Stepwise mutation of a nanobody against an HPt domain-containing protein

The target was an HPt domain-containing protein from Pseudorhodoferax sp. Leaf274.

Target sequence, possibly a single domain of the protein: MPVSFSLGLYRCVRDPALYMRLLMRFLTTRLTMPQDIHRLWSQGEQEEARRVVHSAISSLGTIGALPLADVARALHVAMSSDPAGVPAQLDAFTREHALAVAAIRQYVERQG

Starting nanobody (VHH), numbered sequentially rather than by an antibody scheme: QVQLVETGGGLVQAGGSLRLSCATSGFTSSTLITGWYRQAPGKERELVASILRDGTLFYADSVKGRFTISRDNAKNTISLEMNSLKPDDTAVYYCNIDEEDNEYYGNWGQGTQVTVSS

Predicted structure:
């Protein structure tokens, strides 16, 4: 499951309105994240690309997007210690991000 | 801190209409989400309708086709037109704004009471 909504709701102190705001904030601020990371990395702005990935990891865990959080951590590590592996990790991140976006849109539309 | 004042609530018969208004201190390029929420007695607060910065709209399934959210940037207001009201719509209604640098925790106003009688 790309997102555990029960876990995310639990971590938001079982406040459905707060949880919905966090999910909508994800859709507003993280929607283009894979494209932004790819652009920064391909343009040689590798430190900024790494910072963007790092900035998201905690919030992904909080909303329950655990597979995406896992690949974000793996991507962040690769950016630091295995640059040759970054393209593969970015592909994995892009796939999990698409799955998380789709699941979150569906959840917000059904709960909203 | 953003100031939010909800008005327009009242007592209405089932099938009736109300228009809620939310006066805000303003919208900026940092405004990410604007929305209406409601809380019925003994229930958790829930999303009713929202507008994302890119114009995307979300409505709760229970209000789709009956409620319309809108935002007037010139008047700094958020509105909720409520038609075909049902007793189940009885609640205190709140507006809220999410800013880019804002806290994630609820800074809720007093809200406006909507009561729908059968």
């Amino acid at each position: 499951m790309p997102v555990s909504f029960s876990l995310g709701l639990y971590r938001c102190v079982r406040d459905p309105a707060l949880y919905m705001r966090l999910l909508m904030r994800f859709l507003t601020t993280r929607l283009t994240m894979p494209q932004d990371i790819h652009r920064l990395w391909s343009q040689g702005e590798q430190e900024e690309a790494r910072r963007v990935v790092h900035s998201a990891i905690s919030s992904l865990g909080t909303i329950g997007a655990l597979p995406l959080a896992d690949v974000a951590r793996a991507l962040h590590v690769a950016m630091s210690s295995d640059p040759a592996g970054v393209p593969a990790q970015l592909d994995a991140f892009t796939r999990e991000h698409a799955l998380a976006v789709a699941a979150i849109r569906q959840y917000v539309e059904r709960q909203g | 801190q953003v100031q939010l004042v909800e008005t327009g609530g009242g007592l209405v018969q089932a099938g009736g209409s109300l228009r809620l208004s939310c006066a805000t201190s303003g919208f900026t390029s940092s405004t990410l989400i604007t929305g209406w929420y409601r809380q019925a007695p003994g229930k958790e607060r829930e999303l009713v309708a929202s507008i994302l910065r890119d114009g995307t709209l979300f409505y709760a399934d229970s209000v789709k086709g009956r409620f319309t959210i809108s935002r007037d940037n010139a008047k700094n207001t958020i509105s909720l037109e409520m038609n075909s009201l049902k007793p189940d719509d009885t609640a205190v209604y709140y507006c809220n704004i999410d800013e880019e640098d804002n806290e994630y925790y609820g800074n809720w106003g007093q809200g406006t009471q909507v009561t729908v009688s059968s």

All structures and effects on binding were a model's predictions, presumably reasonable but never measured.

Step 1. L32F+Y104S changed two binder loops. In CDR1, L32 lay against target R25, T28 and T29; in CDR3, Y104 lay against target L22 and R25. Relative to the starting design, predicted affinity was greatly lowered, and the start remained the incumbent. The variant could not be placed with confidence. Phenylalanine may have fitted the leucine's site poorly, but the two mutations were not separated.

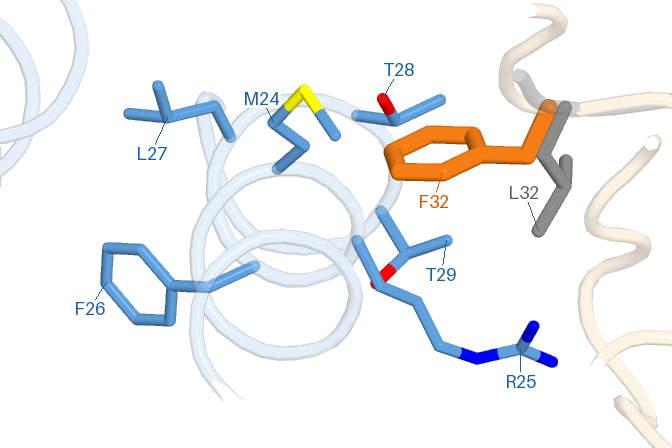
L32F overlaid on the earlier pose near target R25, T28 and T29, with the old side chain gray, the new one orange and target residues blue. Dashes in these pictures mark polar contacts in a single prediction; the text counts only contacts that most of the models share.

Step 2. S30N altered a CDR1 serine that had no persistent contact with the target. With this mutation, the modelled complex appeared more stable, and the variant became the incumbent. N30 made no lasting contact either. Elsewhere, binder R45 gained a hydrogen bond between its backbone and that of target A17, while target R21 gained packing from binder N96 and a backbone hydrogen bond from binder Y105. The benefit was presumably indirect.

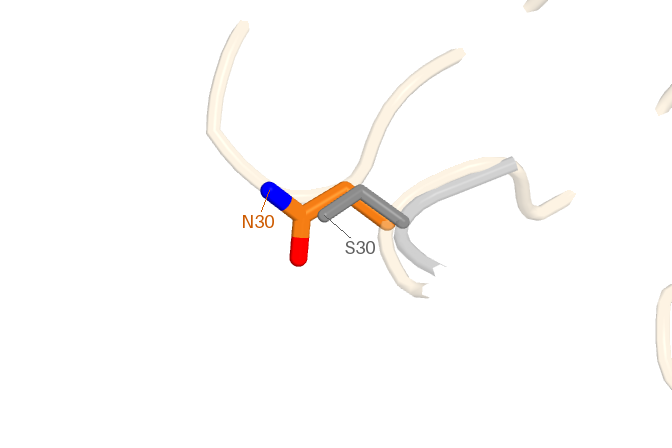
S30N, with no target residue close enough to be drawn.

Step 3. F58L+Y104E replaced two aromatic residues. F58 in CDR2 touched target M24, L27, V108 and E109, whereas binder Y104 no longer held a steady contact. The model expected binding to rise, and both mutations were carried forward. L58 retained target M24 and V108, and E104 grazed target R21. Packing against target T28 shifted from binder L32 and R53 to L52, and binder D61 lost its backbone hydrogen bond with target G112. Leucine may have let CDR2 settle differently while keeping a hydrophobic contact, although neither mutation could be credited alone.

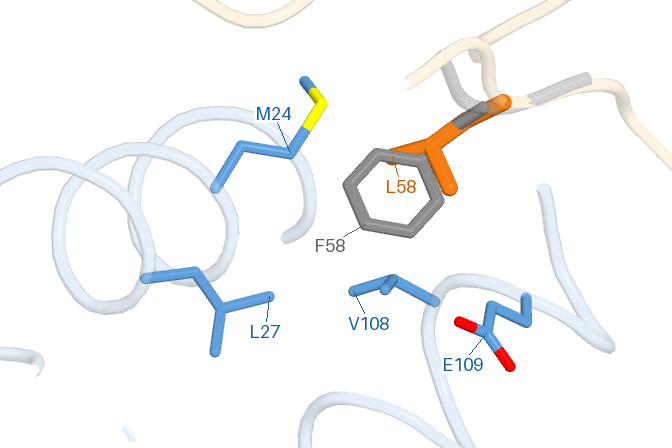
F58L beside target M24, L27, V108 and E109.

Step 4. R53K+E100F changed a CDR2 arginine that brushed target T28 and a CDR3 glutamate whose backbone hydrogen-bonded to target R25. Computed affinity was much lower than the incumbent's, and the pair was discarded. No reliable binding mode emerged. A backbone bond needs no particular side chain, but exchanging an acid for a bulky ring near an arginine could have disturbed the loop or its electrostatics. A cost from R53K remained possible.

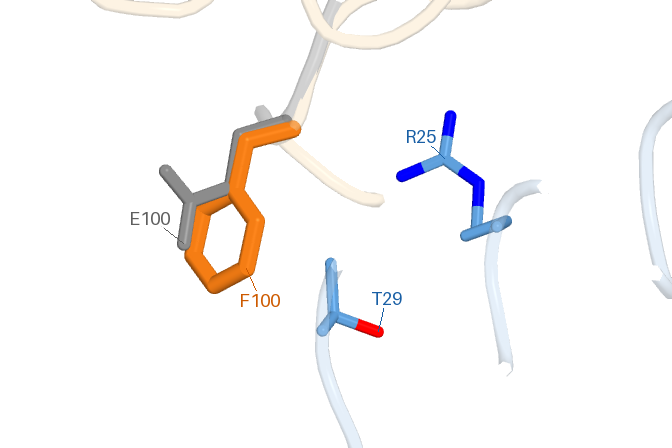
E100F overlaid on the earlier pose, with target R25 and T29.

Step 5. L32Y was made alone, at a leucine that now contacted target R25 and T29. The predicted complex appeared far less stable than the incumbent, so leucine stayed. The model found no convincing placement for the variant. A rigid, larger aromatic ring was probably a poor substitute for a branched aliphatic side chain against this helix, which would also fit step 1.

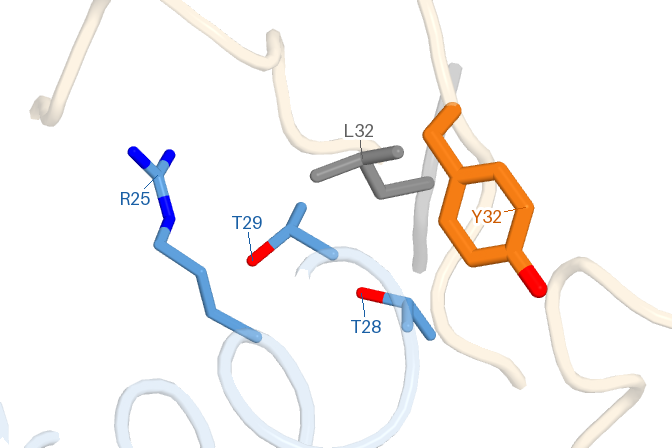
L32Y beside target R25, T28 and T29.

Step 6. I33T+E103K altered I33 in CDR1, which rested on target M24 and R25, and E103 in CDR3, which only skimmed target R25. Binding was expected to fall sharply, and neither mutation was kept. The new contacts could not be assigned. Threonine offers less nonpolar surface than isoleucine, and lysine would bring a positive charge near an arginine; either change could have been responsible.

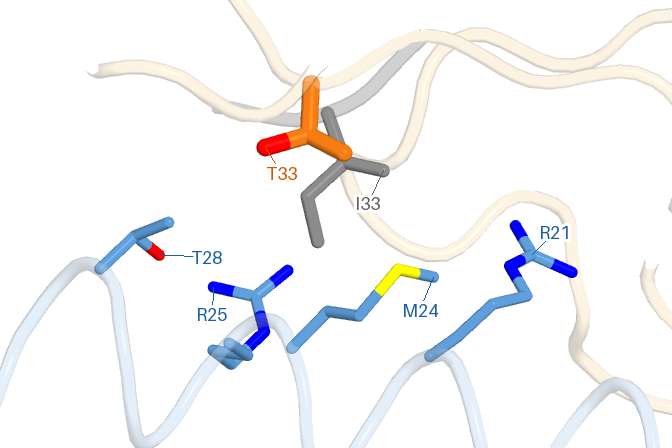
I33T overlaid on the earlier pose, with target R21, M24, R25 and T28.

Step 7. D98Y replaced the CDR3 aspartate that formed a salt bridge with target R21. Predicted affinity dropped far below that of the incumbent, which was retained. The variant had no dependable pose. Tyrosine cannot supply the negative charge and needs much more room, so loss of the ion pair, perhaps with crowding, was the likely cause.

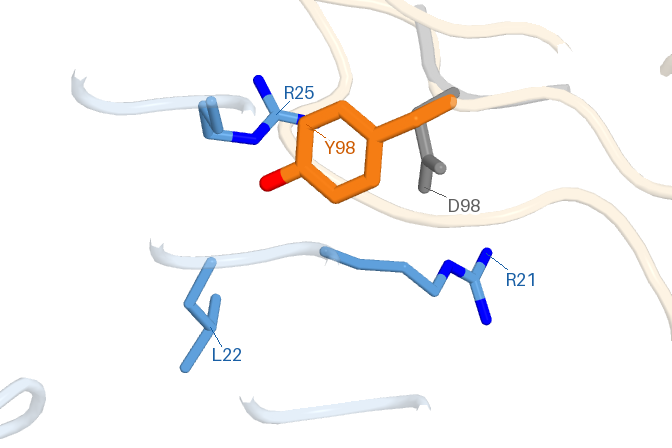
D98Y overlaid on the earlier pose, with target R21, L22 and R25.

Step 8. S50N enlarged a CDR2 serine that sat against target M24. Carrying it, the complex appeared much less stable in the model, and the mutation was rejected. The binder's position became uncertain. Because binder I33, L47, L52 and L58 also gathered around that methionine, a larger polar amide may have lacked both space and hydrogen-bonding partners.

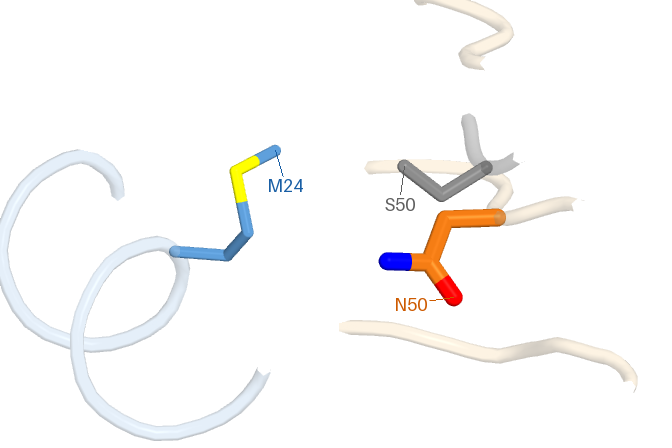
S50N beside target M24.

Step 9. L58F+D98E restored phenylalanine where binder L58 touched target M24 and V108, and lengthened the acid paired with target R21. The model expected a steep fall in binding, and the incumbent stood. No trustworthy complex was obtained. Since F58 had been compatible with the earlier interface, suspicion fell on D98E, whose extra methylene could have misplaced the carboxylate, but that mutation was not tested alone.

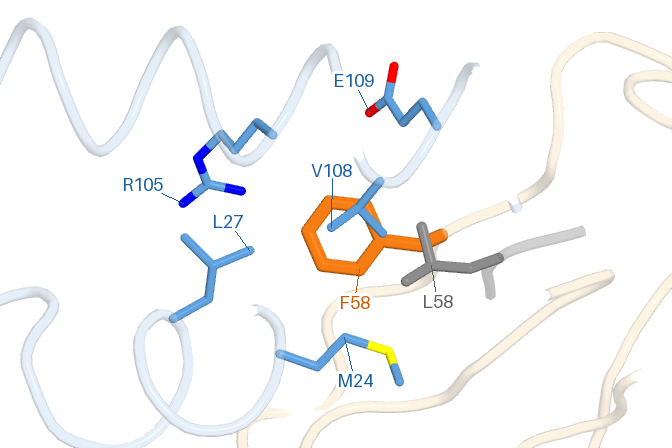
L58F among target M24, L27, R105, V108 and E109.

Step 10. I33D+S50I changed two binder residues that contacted target M24, with I33 also reaching target R25. Relative to the incumbent, modelled affinity was greatly reduced, and both were dropped. The model could not settle on an arrangement. Aspartate would put a charge against the nonpolar methionine, while isoleucine might overfill the space occupied by serine. Their separate effects were unresolved.

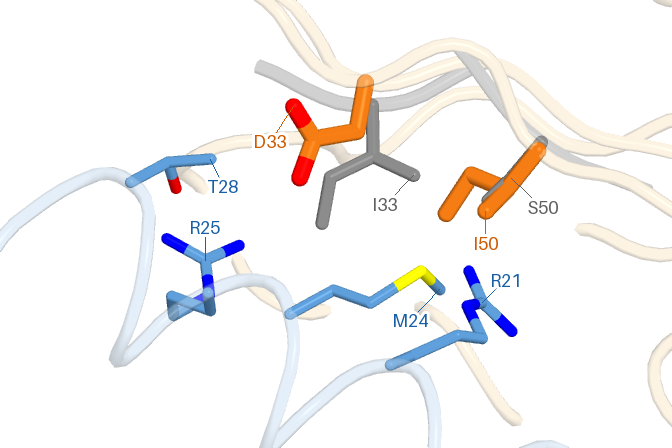
I33D+S50I overlaid on the earlier pose, with target R21, M24, R25 and T28.

Step 11. G106S added a side chain at a CDR3 position with no regular target contact. The computed complex appeared more stable, and this variant became the incumbent. S106 also stayed out of steady contact, so the contacts did not explain the gain. Serine permits fewer backbone conformations than glycine and may have steadied the loop next to binder Y105.

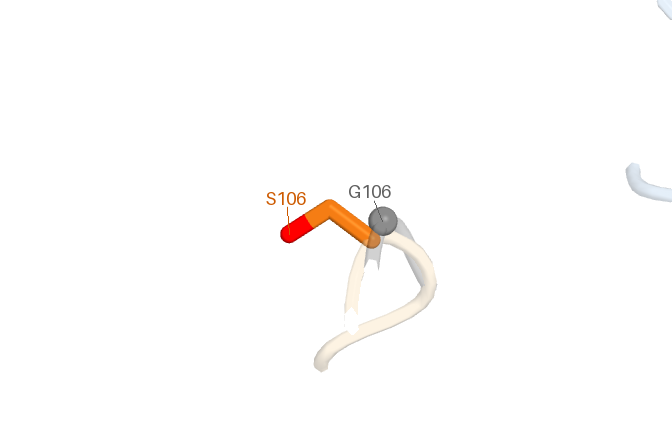
G106S, with no target residue close enough to be drawn.

Step 12. L52W+L58Y put aromatic rings in place of two CDR2 leucines. L52 touched target M24 and T28, and L58 touched target M24 and V108. Binding was predicted to fall, and both leucines were kept. W52 held the old contacts and added target L27 and V108, while binder I33 gained target T28. However, Y58 touched only target V108, and binder S50 also lost target M24. Wider coverage may have come at the cost of a close fit around the methionine.

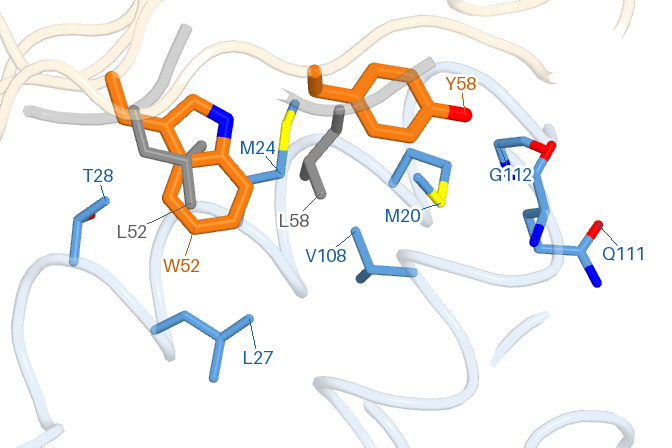
L52W+L58Y with nearby target residues, including M20, M24, L27, T28 and V108.

Step 13. E104Q removed the charge from a CDR3 glutamate in marginal contact with target R21. Predicted affinity was neither appreciably raised nor lowered, and the incumbent kept E104. Q104 had no consistent contact. The charge therefore seemed to matter little, which argued against attraction to target R21 as the source of the gain in step 3.

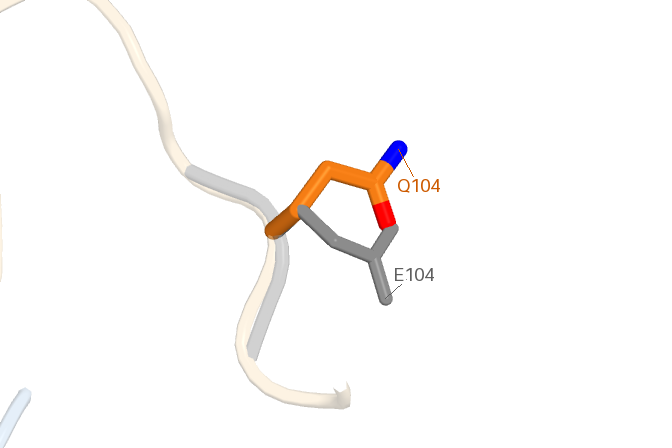
E104Q, with no target residue close enough to be drawn.

Step 14. L32N placed an amide where the incumbent's leucine lay against target R25, T29 and, once again, T28. The modelled complex appeared far less stable, and the mutation was set aside. No well-defined pose remained. Asparagine is branched like leucine but smaller and polar; taken with L32Y, this suggested that the site depended on both aliphatic character and size.

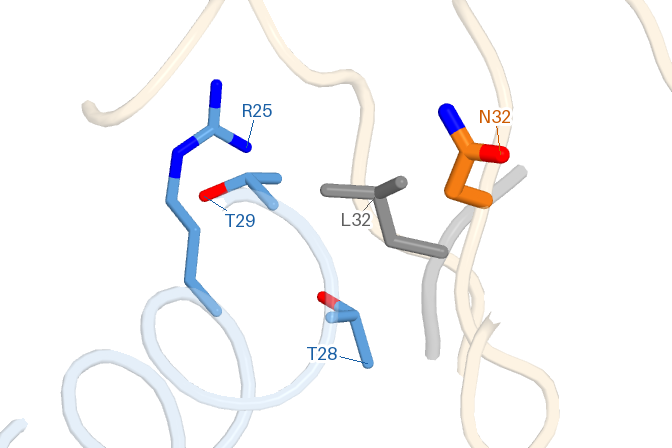
L32N beside target R25, T28 and T29.

Step 15. S50N+Y105G changed the serine next to target M24 and removed a CDR3 tyrosine side chain. Binder Y105 lay across target L18, R21 and L22, and hydrogen-bonded to target R25 and, through its own backbone, to target R21. The model expected binding to fall heavily, and the incumbent was unchanged. The variant could not be positioned reliably. Losing the ring was plausibly costly, but S50N alone had given a similar result, so Y105G could not be judged.

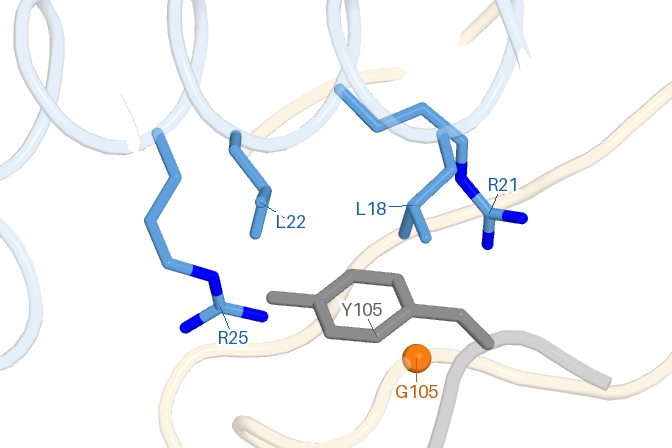
Y105G overlaid on the earlier pose, with target L18, R21, L22 and R25.

Step 16. D98G deleted the binder side chain that paired with target R21. Computed affinity was lowered by a wide margin, and aspartate was retained. The model gave no credible binding geometry. Glycine cannot crowd its neighbours, so the missing salt bridge was the simplest explanation shared with D98Y, although added loop flexibility may have contributed.

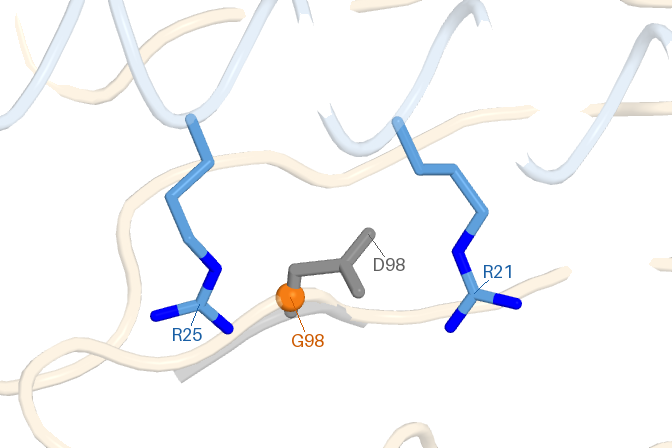
D98G overlaid on the earlier pose, with target R21 and R25.

Step 17. N96S+Y105F trimmed two CDR3 residues. N96 rested against target R21, and Y105 engaged target L18, R21, L22 and R25. With both mutations, the predicted complex appeared much less stable, and neither was adopted. F105 preserved the packing and the backbone bond to target R21 but, lacking a hydroxyl, lost the hydrogen bond to target R25. S96 scarcely reached target R21, and binder R45 lost its backbone bond with target A17. These small losses apparently mattered, though their shares were unknown.

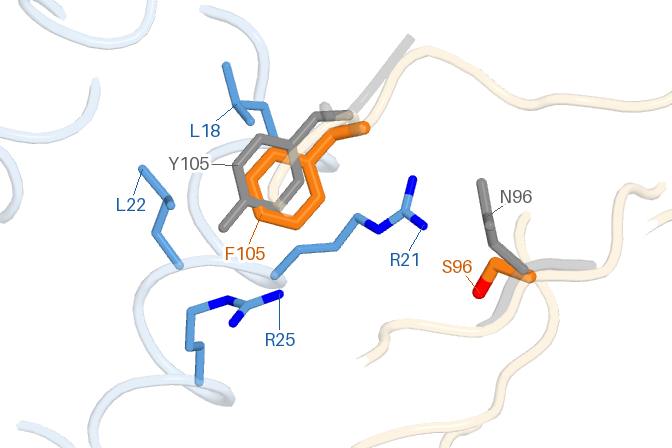
N96S+Y105F beside target L18, R21, L22 and R25.

Step 18. L58D introduced an acid at the CDR2 position that contacted target M24 and V108. Binding was expected to fall greatly, and leucine remained. No interface could be modelled with confidence. Aspartate probably gave up hydrophobic packing, would be costly to bury, and may have been repelled by nearby target E109.

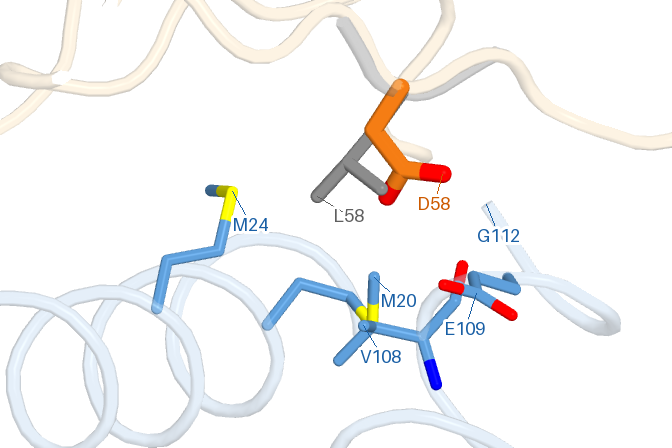
L58D overlaid on the earlier pose, with target M20, M24, V108, E109 and G112.

Step 19. Y105E substituted glutamate for the tyrosine that covered target L18, R21 and L22 and hydrogen-bonded to target R21 and R25. Predicted affinity was far lower than the incumbent's, and the mutation was discarded. Its contacts could not be determined. Although an acid might seem suited to two arginines, it presumably could not replace the ring's packing against the leucines.

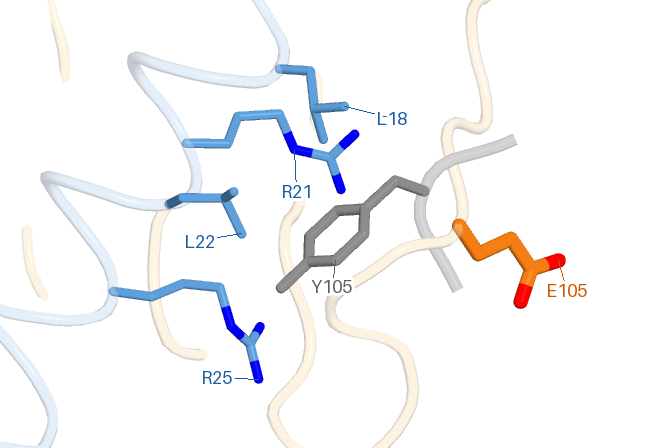
Y105E beside target L18, R21, L22 and R25.

The best design overall was the incumbent from step 11, carrying S30N+F58L+Y104E+G106S. It was predicted to bind far better than the start, with moderate confidence in the modelled interface.

Final sequence: QVQLVETGGGLVQAGGSLRLSCATSGFTSNTLITGWYRQAPGKERELVASILRDGTLLYADSVKGRFTISRDNAKNTISLEMNSLKPDDTAVYYCNIDEEDNEEYSNWGQGTQVTVSS

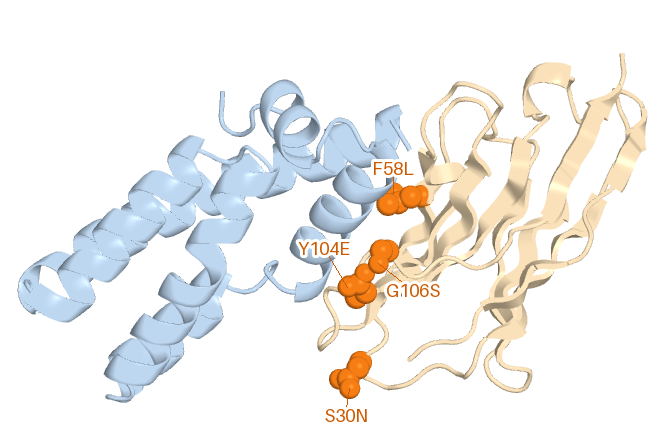
The whole final complex, with the target pale blue, the binder pale orange and side chains that differ from the start as orange spheres.

Overall, the predictions favored a binder fitted closely to the target helix bearing R21, M24 and R25. In CDR3, they favored aspartate at 98 for the salt bridge to target R21, and tyrosine at 105, with its ring against target L18, R21 and L22 and its hydroxyl bonded to target R25. Binder N96 also supported target R21, while the backbones of binder E99, E100 and N102 held target R25.

In CDR1 and CDR2, the preferred side chains were mostly aliphatic and of moderate size: leucine at 32 against target R25, T28 and T29, and binder I33, L52 and L58, together with the small S50, around target M24. The binder framework extended the interface through Y37, E44, R45, L47, D61 and K64, none of which was varied.

The model disfavored aromatic or polar replacements at binder position 32, asparagine at 50, an acid at 58 or 105, and loss of the aspartate at 98. It also disfavored polar residues at 33 and larger rings at 52 and 58, although these were tested only in paired mutations. Predicted gains came from changes outside the contact surface, at binder positions 30 and 106, and from F58L+Y104E together, all of which left the salt bridge and the CDR3 tyrosine at 105 in place.